Side-chain replacements in a minibinder against a Mycobacteriales polyketide cyclase / dehydrase and lipid transport protein

Target sequence, possibly a single domain of the protein: MTTMSRSIVVRRPVRQVARVLGDPSVVMAVIGDHGRAARVEAAGDGAEQWEVFLVLGTMYMGGRVRIDEAGDGALAWHAVSGFQHDARFEAAAHGDDATITVHFQFRIDGLLTGRLAARLVRGYIGRYAESVLESLRHHIEYGETGRQ

Starting binder, 93 residues: SDQEELNALKKAFFLADTKKEKIKYQKKVFNQLIKMAKKEGNKKFVKATYKVMKLIKNKKYKKYGKYLEKLALDPDAVGLVMIAAVMMTVLAQ

Structure prediction before any mutation:
């Protein structure tokens, strides 16, 4: 079990950042710039599902996820197929600004895959997380209301 | 293009509903990598991919893990190591 966190400061009030983070469509659009994200209509229980794929260099991984939480400054999901993981984005006040933190939980078996190979995969996921956070910051600071 | 086909096969692997289907697409991903490596004349990559496939087929998972560990030291093998490791992690879950 690997637990990984990354954070970024966003130069906007926390209520503005929280509004963006609580909207899966906005966050998934940003993720789509780093790979692929597409909504899947979940007919059964009405739960919101997305196909989410990380594409970074030669890395291509992902699957289908189910939204567990969307609102009040957070977005969380878990994998229902493909690469098994949990993700949670959350906003917190940082003075007059905000922080966004993403938490990833996943498992890569070092015995089955080799410890060095597992370390490389974890490194790529970390760089992916940082890239998504930077894109979220840019979107919030300079998106449809930004001028740069 | 060969890269678009590779990406489509990877996506099919992750989205396949059964372990049996995932194993089918895993083989197709490796075969596509071999096809692309042959076009580039990269005989070392071809041999490495065949060895990975053989170790998986024969369920030699300790040897497989040790071999990936060695391949990870070769910058030309990183792409093979990464996709092999991720696909196997998914199948073990």
């Amino acid at each position: 079990m690997t637990t990984m966190s990354r954070s970024i400061v966003v130069r906007r009030p926390v209520r503005q950042v929280a509004r963006v983070l609580g909207d899966p469509s906005v966050v998934m659009a940003v993720i789509g710039d780093h790979g692929r994200a597409a909504r899947v209509e979940a007919a059964g229980d009405g739960a919101e599902q997305w196909e989410v794929f990380l594409v970074l260099g030669t890395m291509y991984m992902g699957g289908r996820v189910r939204i567990d939480e969307a609102g009040d400054g957070a977005l969380a999901w878990h994998a229902v197929s493909g690469f098994q993981h949990d993700a949670r984005f959350e906003a917190a006040a940082h003075g007059d600004d905000a922080t966004i933190t993403v938490h990833f939980q996943f498992r890569i078996d070092g015995l089955l895959t080799g410890r060095l190979a597992a370390r490389l995969v974890r490194g790529y996921i970390g760089r992916y997380a940082e890239s998504v956070l930077e894109s979220l910051r840019h979107h919030i600071e300079y998106g449809e209301t930004g001028r740069q | 293009s060969d890269q678009e086909e590779l990406n489509a096969l990877k996506k099919a692997f992750f989205l396949a509903d059964t372990k049996k289907e995932k194993i089918k697409y895993q083989k197709k991903v490796f075969n596509q990598l071999i096809k692309m490596a042959k076009k580039e004349g990269n005989k070392k990559f071809v041999k490495a991919t065949y060895k990975v496939m053989k170790l998986i087929k024969n369920k030699k998972y300790k040897k497989y893990g040790k071999y990936l560990e060695k391949l990870a030291l070769d910058p030309d093998a990183v792409g093979l190591v990464m996709i092999a490791a991720v696909m196997m992690t998914v199948l073990a879950q």

The site had two parts. Binder helix 1 lay across target strands bearing E51, F53 and Y60, beside the target loop containing G82 and F83. Binder helices 4 and 5 met a largely helical, hydrophobic stretch of the target from L112 to Y124. All structures and binding effects described here were computed, not measured. Each trial modified the reference, meaning the best design up to that point.

Trial 1 combined L15→Y and G65→Y. In the starting binder, L15 of helix 1 rested on target E51, F53 and G63, while G65 of helix 4 only grazed target residues 111 to 114. The variant was predicted to bind far worse. It could not be placed reliably on the target, so the contacts offered no explanation.

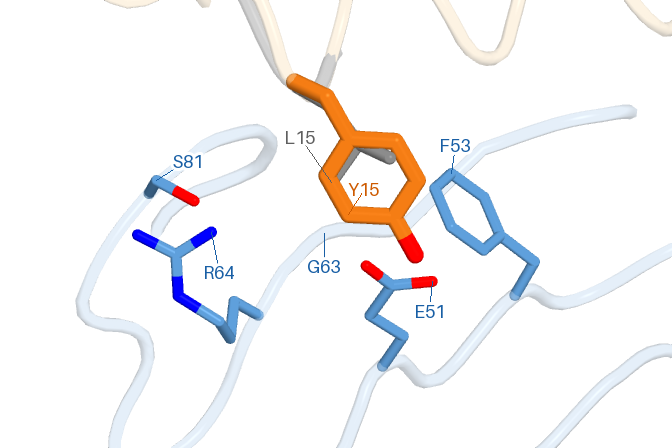
L15→Y laid onto the earlier design's pose, with the old side chain in gray, the new one in orange and target E51, F53, G63, R64 and S81 in blue. Here and below, any dashes link polar atoms that lie close in one sampled model; the text follows the consensus of the predictions, so the two can differ.

Trial 2 made L15→Y alone, at the same strand contact. The computed result was a large loss relative to the reference. Y15 touched target F53 and hydrogen-bonded to E51 but no longer met G63, and the backbone hydrogen bond between binder F14 and target G82 disappeared. The larger ring probably fitted poorly in the space leucine had occupied.

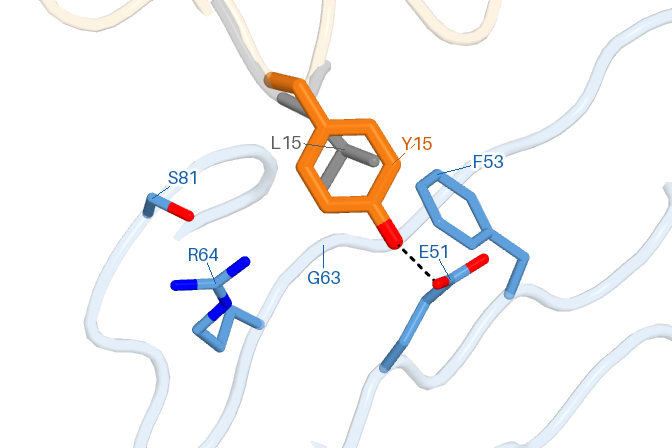
L15→Y beside target E51, F53 and G63.

Trial 3 paired K11→G with F14→L in helix 1. Both original residues lay against target F53 and Y60; K11 also sat near the like charge of target R36, and F14 reached target M61, G62 and G82. Predicted binding was reduced. G11 scarcely reached target Y60, and L14 lost target G62 while keeping the other contacts. Smaller side chains probably buried less surface, although neither replacement was tested alone.

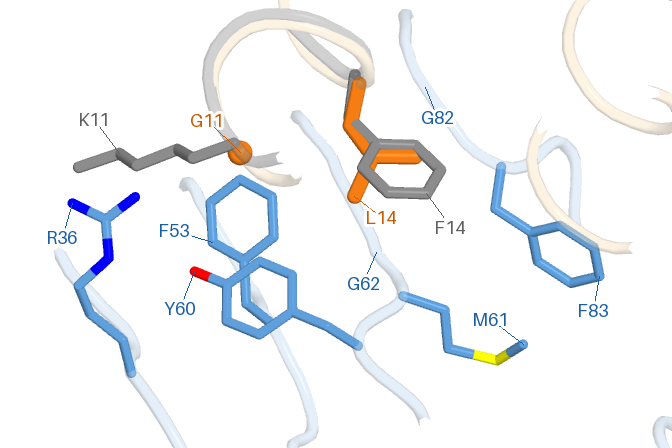
K11→G and F14→L with target R36, F53, Y60, G62 and G82.

Trial 4 introduced E69→N in helix 4, where glutamate touched target G114 and L116 and hydrogen-bonded to the backbone of R115 and L116. This variant was expected to bind better and became the reference. N69 kept those contacts and added a bond to the backbone of target A117. The first turn of a helix exposes backbone NH groups, and the shorter side chain may have presented its oxygen to them more favorably.

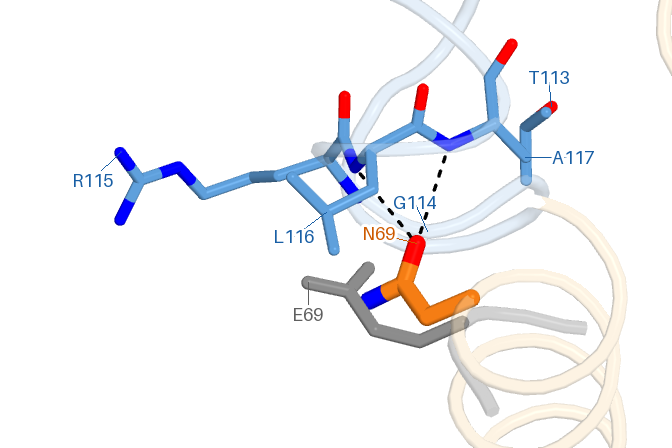
E69→N beside target G114, R115, L116 and A117.

Trial 5 applied L15→Y to the N69 reference, in which leucine still contacted target E51, F53 and G63. The modelled result was a loss of binding. Y15 retained these neighbors and hydrogen-bonded to target E51, while binder V90 lost contact with target G82. The added bond apparently did not compensate for accommodating the ring.

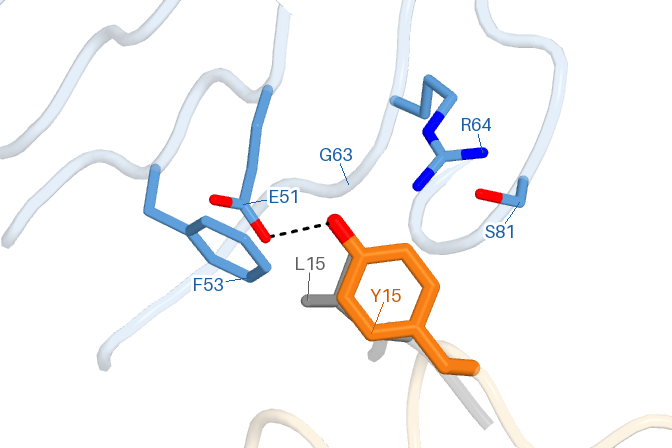
L15→Y in the N69 background, with target E51, F53 and G63.

Trial 6 combined A8→D with N69→E. A8, in helix 1, had no persistent target contact, whereas N69 bonded to the target backbone from R115 to A117. Predicted binding fell. D8 also made no lasting contact, and E69 lacked the bond to target A117. Given trial 4, the return to glutamate was the likelier cause, though a contribution from D8 was not excluded.

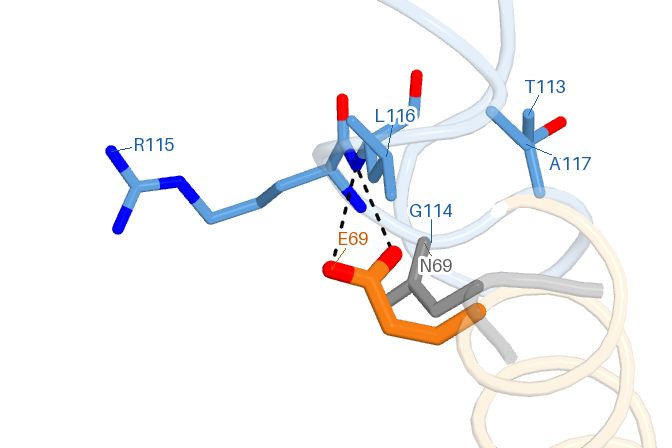
N69→E with target R115, L116 and A117.

Trial 7 made L15→N, replacing the leucine that lay over target E51, F53 and G63. The variant was predicted to bind much more weakly. N15 hydrogen-bonded to target E51 but made none of leucine's packing contacts, suggesting that nonpolar coverage mattered more here than a polar bond.

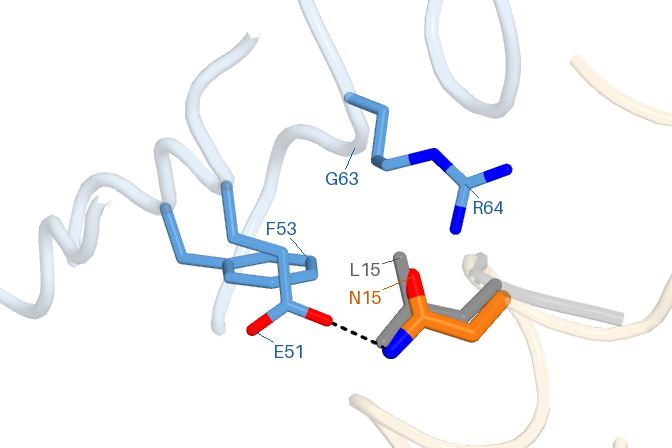
L15→N near target E51, F53, G63 and R64.

Trial 8 tested L15→D against the same target patch. The computed outcome was a large loss of binding. No reliable bound arrangement emerged, so any reason remained conjectural, but aspartate would both remove hydrophobic surface and bring a negative charge close to target E51.

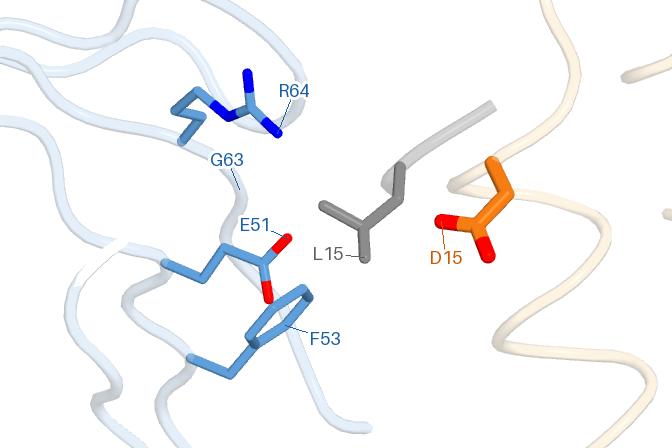
L15→D near target E51, F53, G63 and R64.

Trial 9 made L73→A, shortening a helix 4 residue that leaned on target L116. Predicted binding was essentially unchanged, and the reference was retained. A73 had no steady target contact, while binder K11 gained a salt bridge to target E51. The leucine contact seemed dispensable, perhaps because binder N69 and A72 also covered target L116.

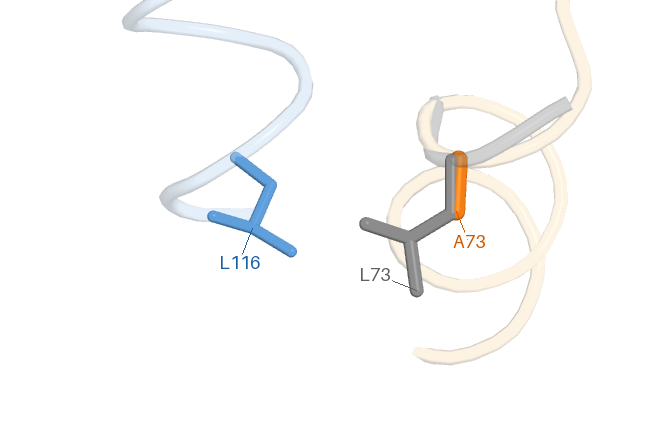
L73→A beside target L116.

Trial 10 introduced N69→L at the residue bonded to the backbone of target R115, L116 and A117. The variant was expected to bind worse. L69 touched only target L116, and binder A72 and V81 both lost target A117. Leucine resembles asparagine in size but its side chain cannot hydrogen-bond, which pointed to the missing bonds as the cause.

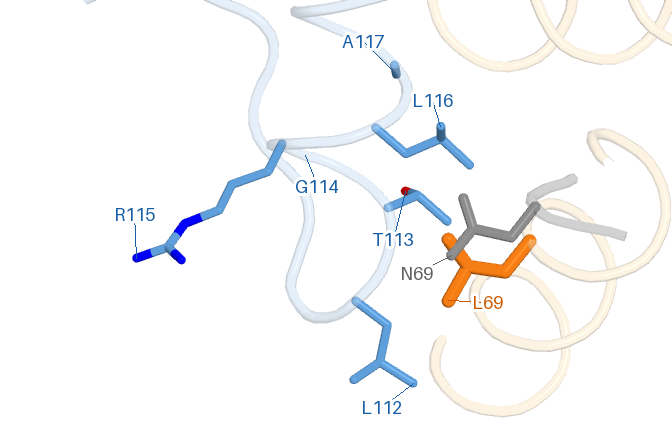
N69→L with target residues L112 to A117.

Trial 11 made Q93→Y at the binder's C terminus, where glutamine touched target Q84 and bonded to the backbone of target G82. The prediction was parity with the reference, and the replacement was not kept. Y93 instead lay against target R107 and hydrogen-bonded to D109, while binder D17 gained a salt bridge to target R64. One set of contacts had apparently been exchanged for another of similar value.

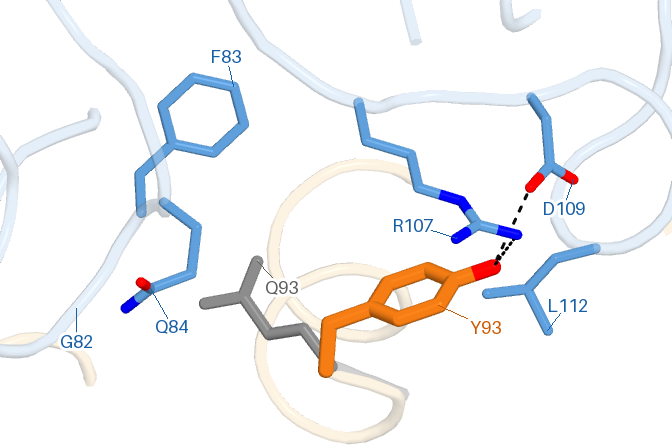
Q93→Y among target G82, Q84, R107 and D109.

Trial 12 tested V90→L in helix 5, where valine nestled against target G82 and F83. Modelled binding was sharply reduced. L90 kept only target F83, and in helix 1, binder N7, K11 and L15 lost contact with target Y60, F53 and E51, respectively. The longer side chain may have levered the binder away from the strands.

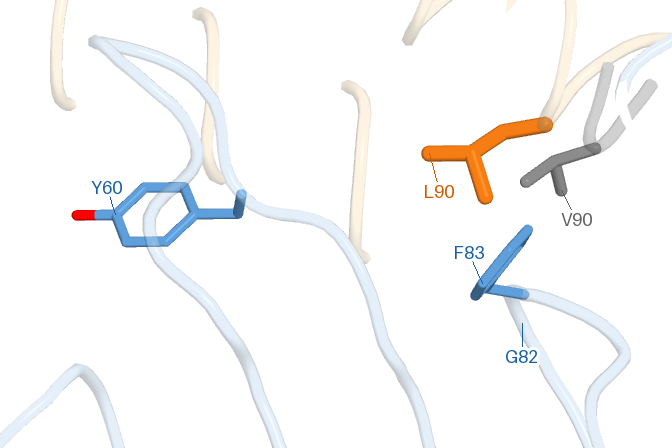
V90→L with target Y60, G82 and F83.

Trial 13 made G79→I at a helix 5 position that only brushed target T58. The variant was predicted to bind less well. I79 made fuller contact with target T58 and binder K11 paired with target E51, but binder A72 lost target A117. The added bulk may have shifted the helices, although the contacts did not clearly explain the loss.

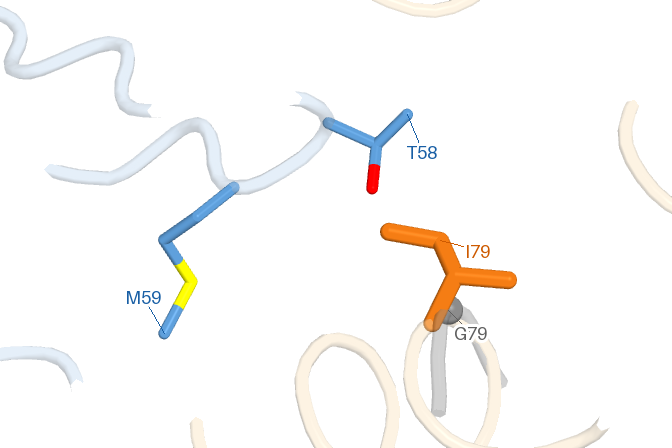
G79→I beside target T58 and M59.

Trial 14 introduced N69→D, where asparagine touched target G114 and L116 and bonded to the backbone from R115 to A117. The computed result was a gain in binding, and this variant became the reference. D69 preserved those bonds and also packed against target R115. Aspartate has asparagine's reach, and its negative charge probably suited the partial positive charge at the start of the target helix.

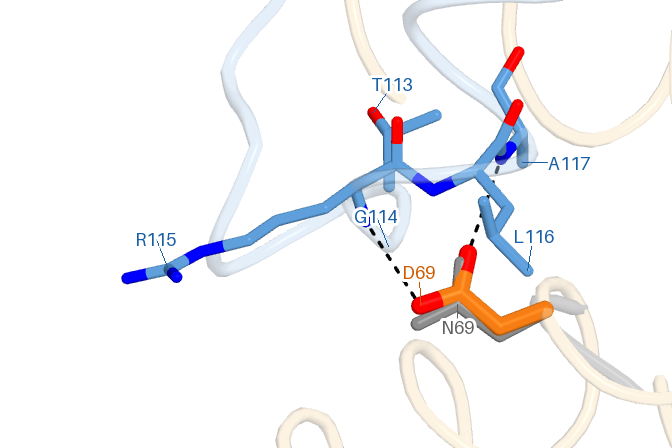
N69→D with target G114, R115, L116 and A117.

Trial 15 combined A72→V in helix 4 with M82→L in helix 5. Binder A72 touched target L116, and binder M82 sat among target M59, L120, V121 and Y124. Predicted binding improved, and both replacements were carried forward with D69. V72 reached target A117 as well as L116, L82 kept methionine's partners, and binder V86 gained target M59. Snugger hydrophobic packing was a plausible reason, but neither replacement could be credited separately.

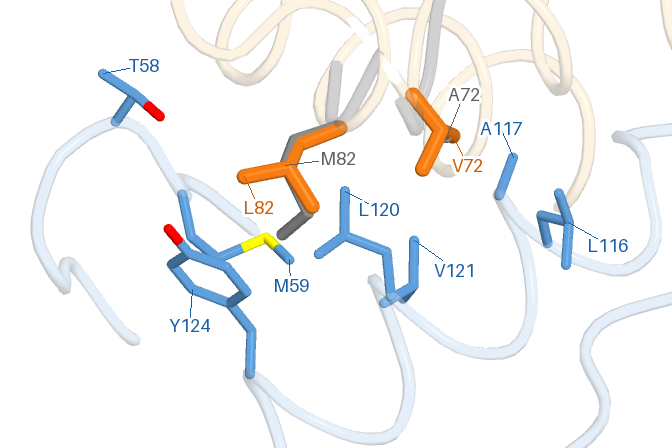
A72→V and M82→L with target M59, L116, A117, L120, V121 and Y124.

Trial 16 made T89→D in helix 5, where threonine rested on target I108. The variant was expected to bind about equally well and was not adopted. D89 still touched target I108; elsewhere, binder V81 gained target L120, while binder F14 lost target G82 and binder V86 lost target M59. The position may have been exposed enough to tolerate a charge.

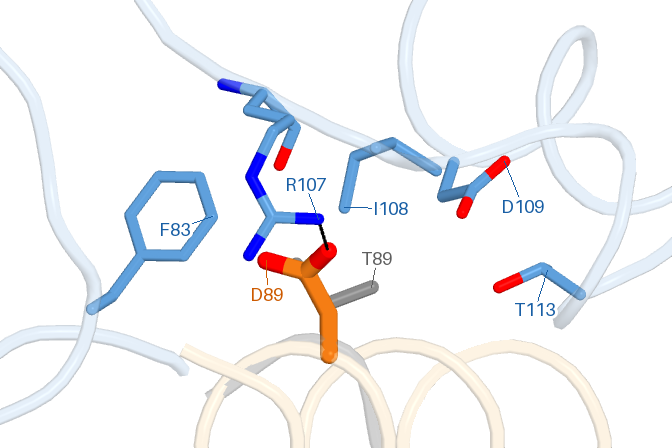
T89→D near target F83, R107, I108 and D109.

The best design overall came from trial 15. It differed from the start by E69→D, A72→V and M82→L, had a confidently modelled interface, and was predicted to bind far better than the starting binder.

Final binder sequence: SDQEELNALKKAFFLADTKKEKIKYQKKVFNQLIKMAKKEGNKKFVKATYKVMKLIKNKKYKKYGKYLDKLVLDPDAVGLVLIAAVMMTVLAQ

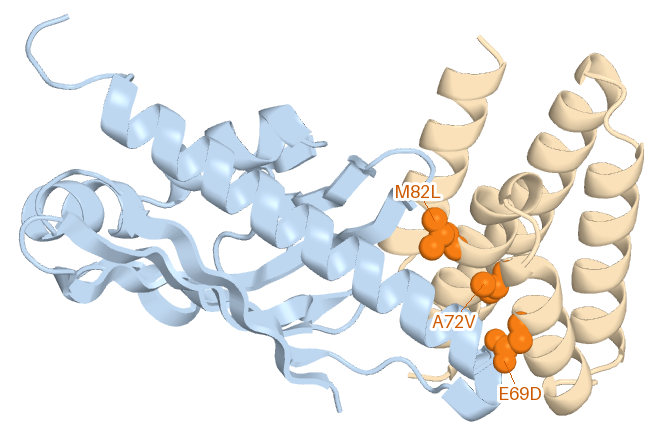
The final complex, with the target in pale blue, the binder in pale orange and side chains that differ from the start as orange spheres.

Against the target's helical stretch, the predictions favored a short hydrogen-bond acceptor at binder position 69, facing the backbone of target R115 to A117. Aspartate ranked above asparagine, and asparagine above both glutamate and leucine. Branched hydrophobic residues at binder positions 72 and 82, valine and leucine, were favored as a pair. On the strands and adjoining loop, the predictions favored keeping binder L15 against target F53, the K11 and F14 pair over target F53 and Y60, and the compact V90 beside target G82 and F83. Binder positions 73, 89 and 93 each tolerated the one replacement tried. The choices to avoid, as modelled, were tyrosine or a small polar residue at binder position 15, trimming positions 11 and 14 together, and extra bulk at positions 79 and 90.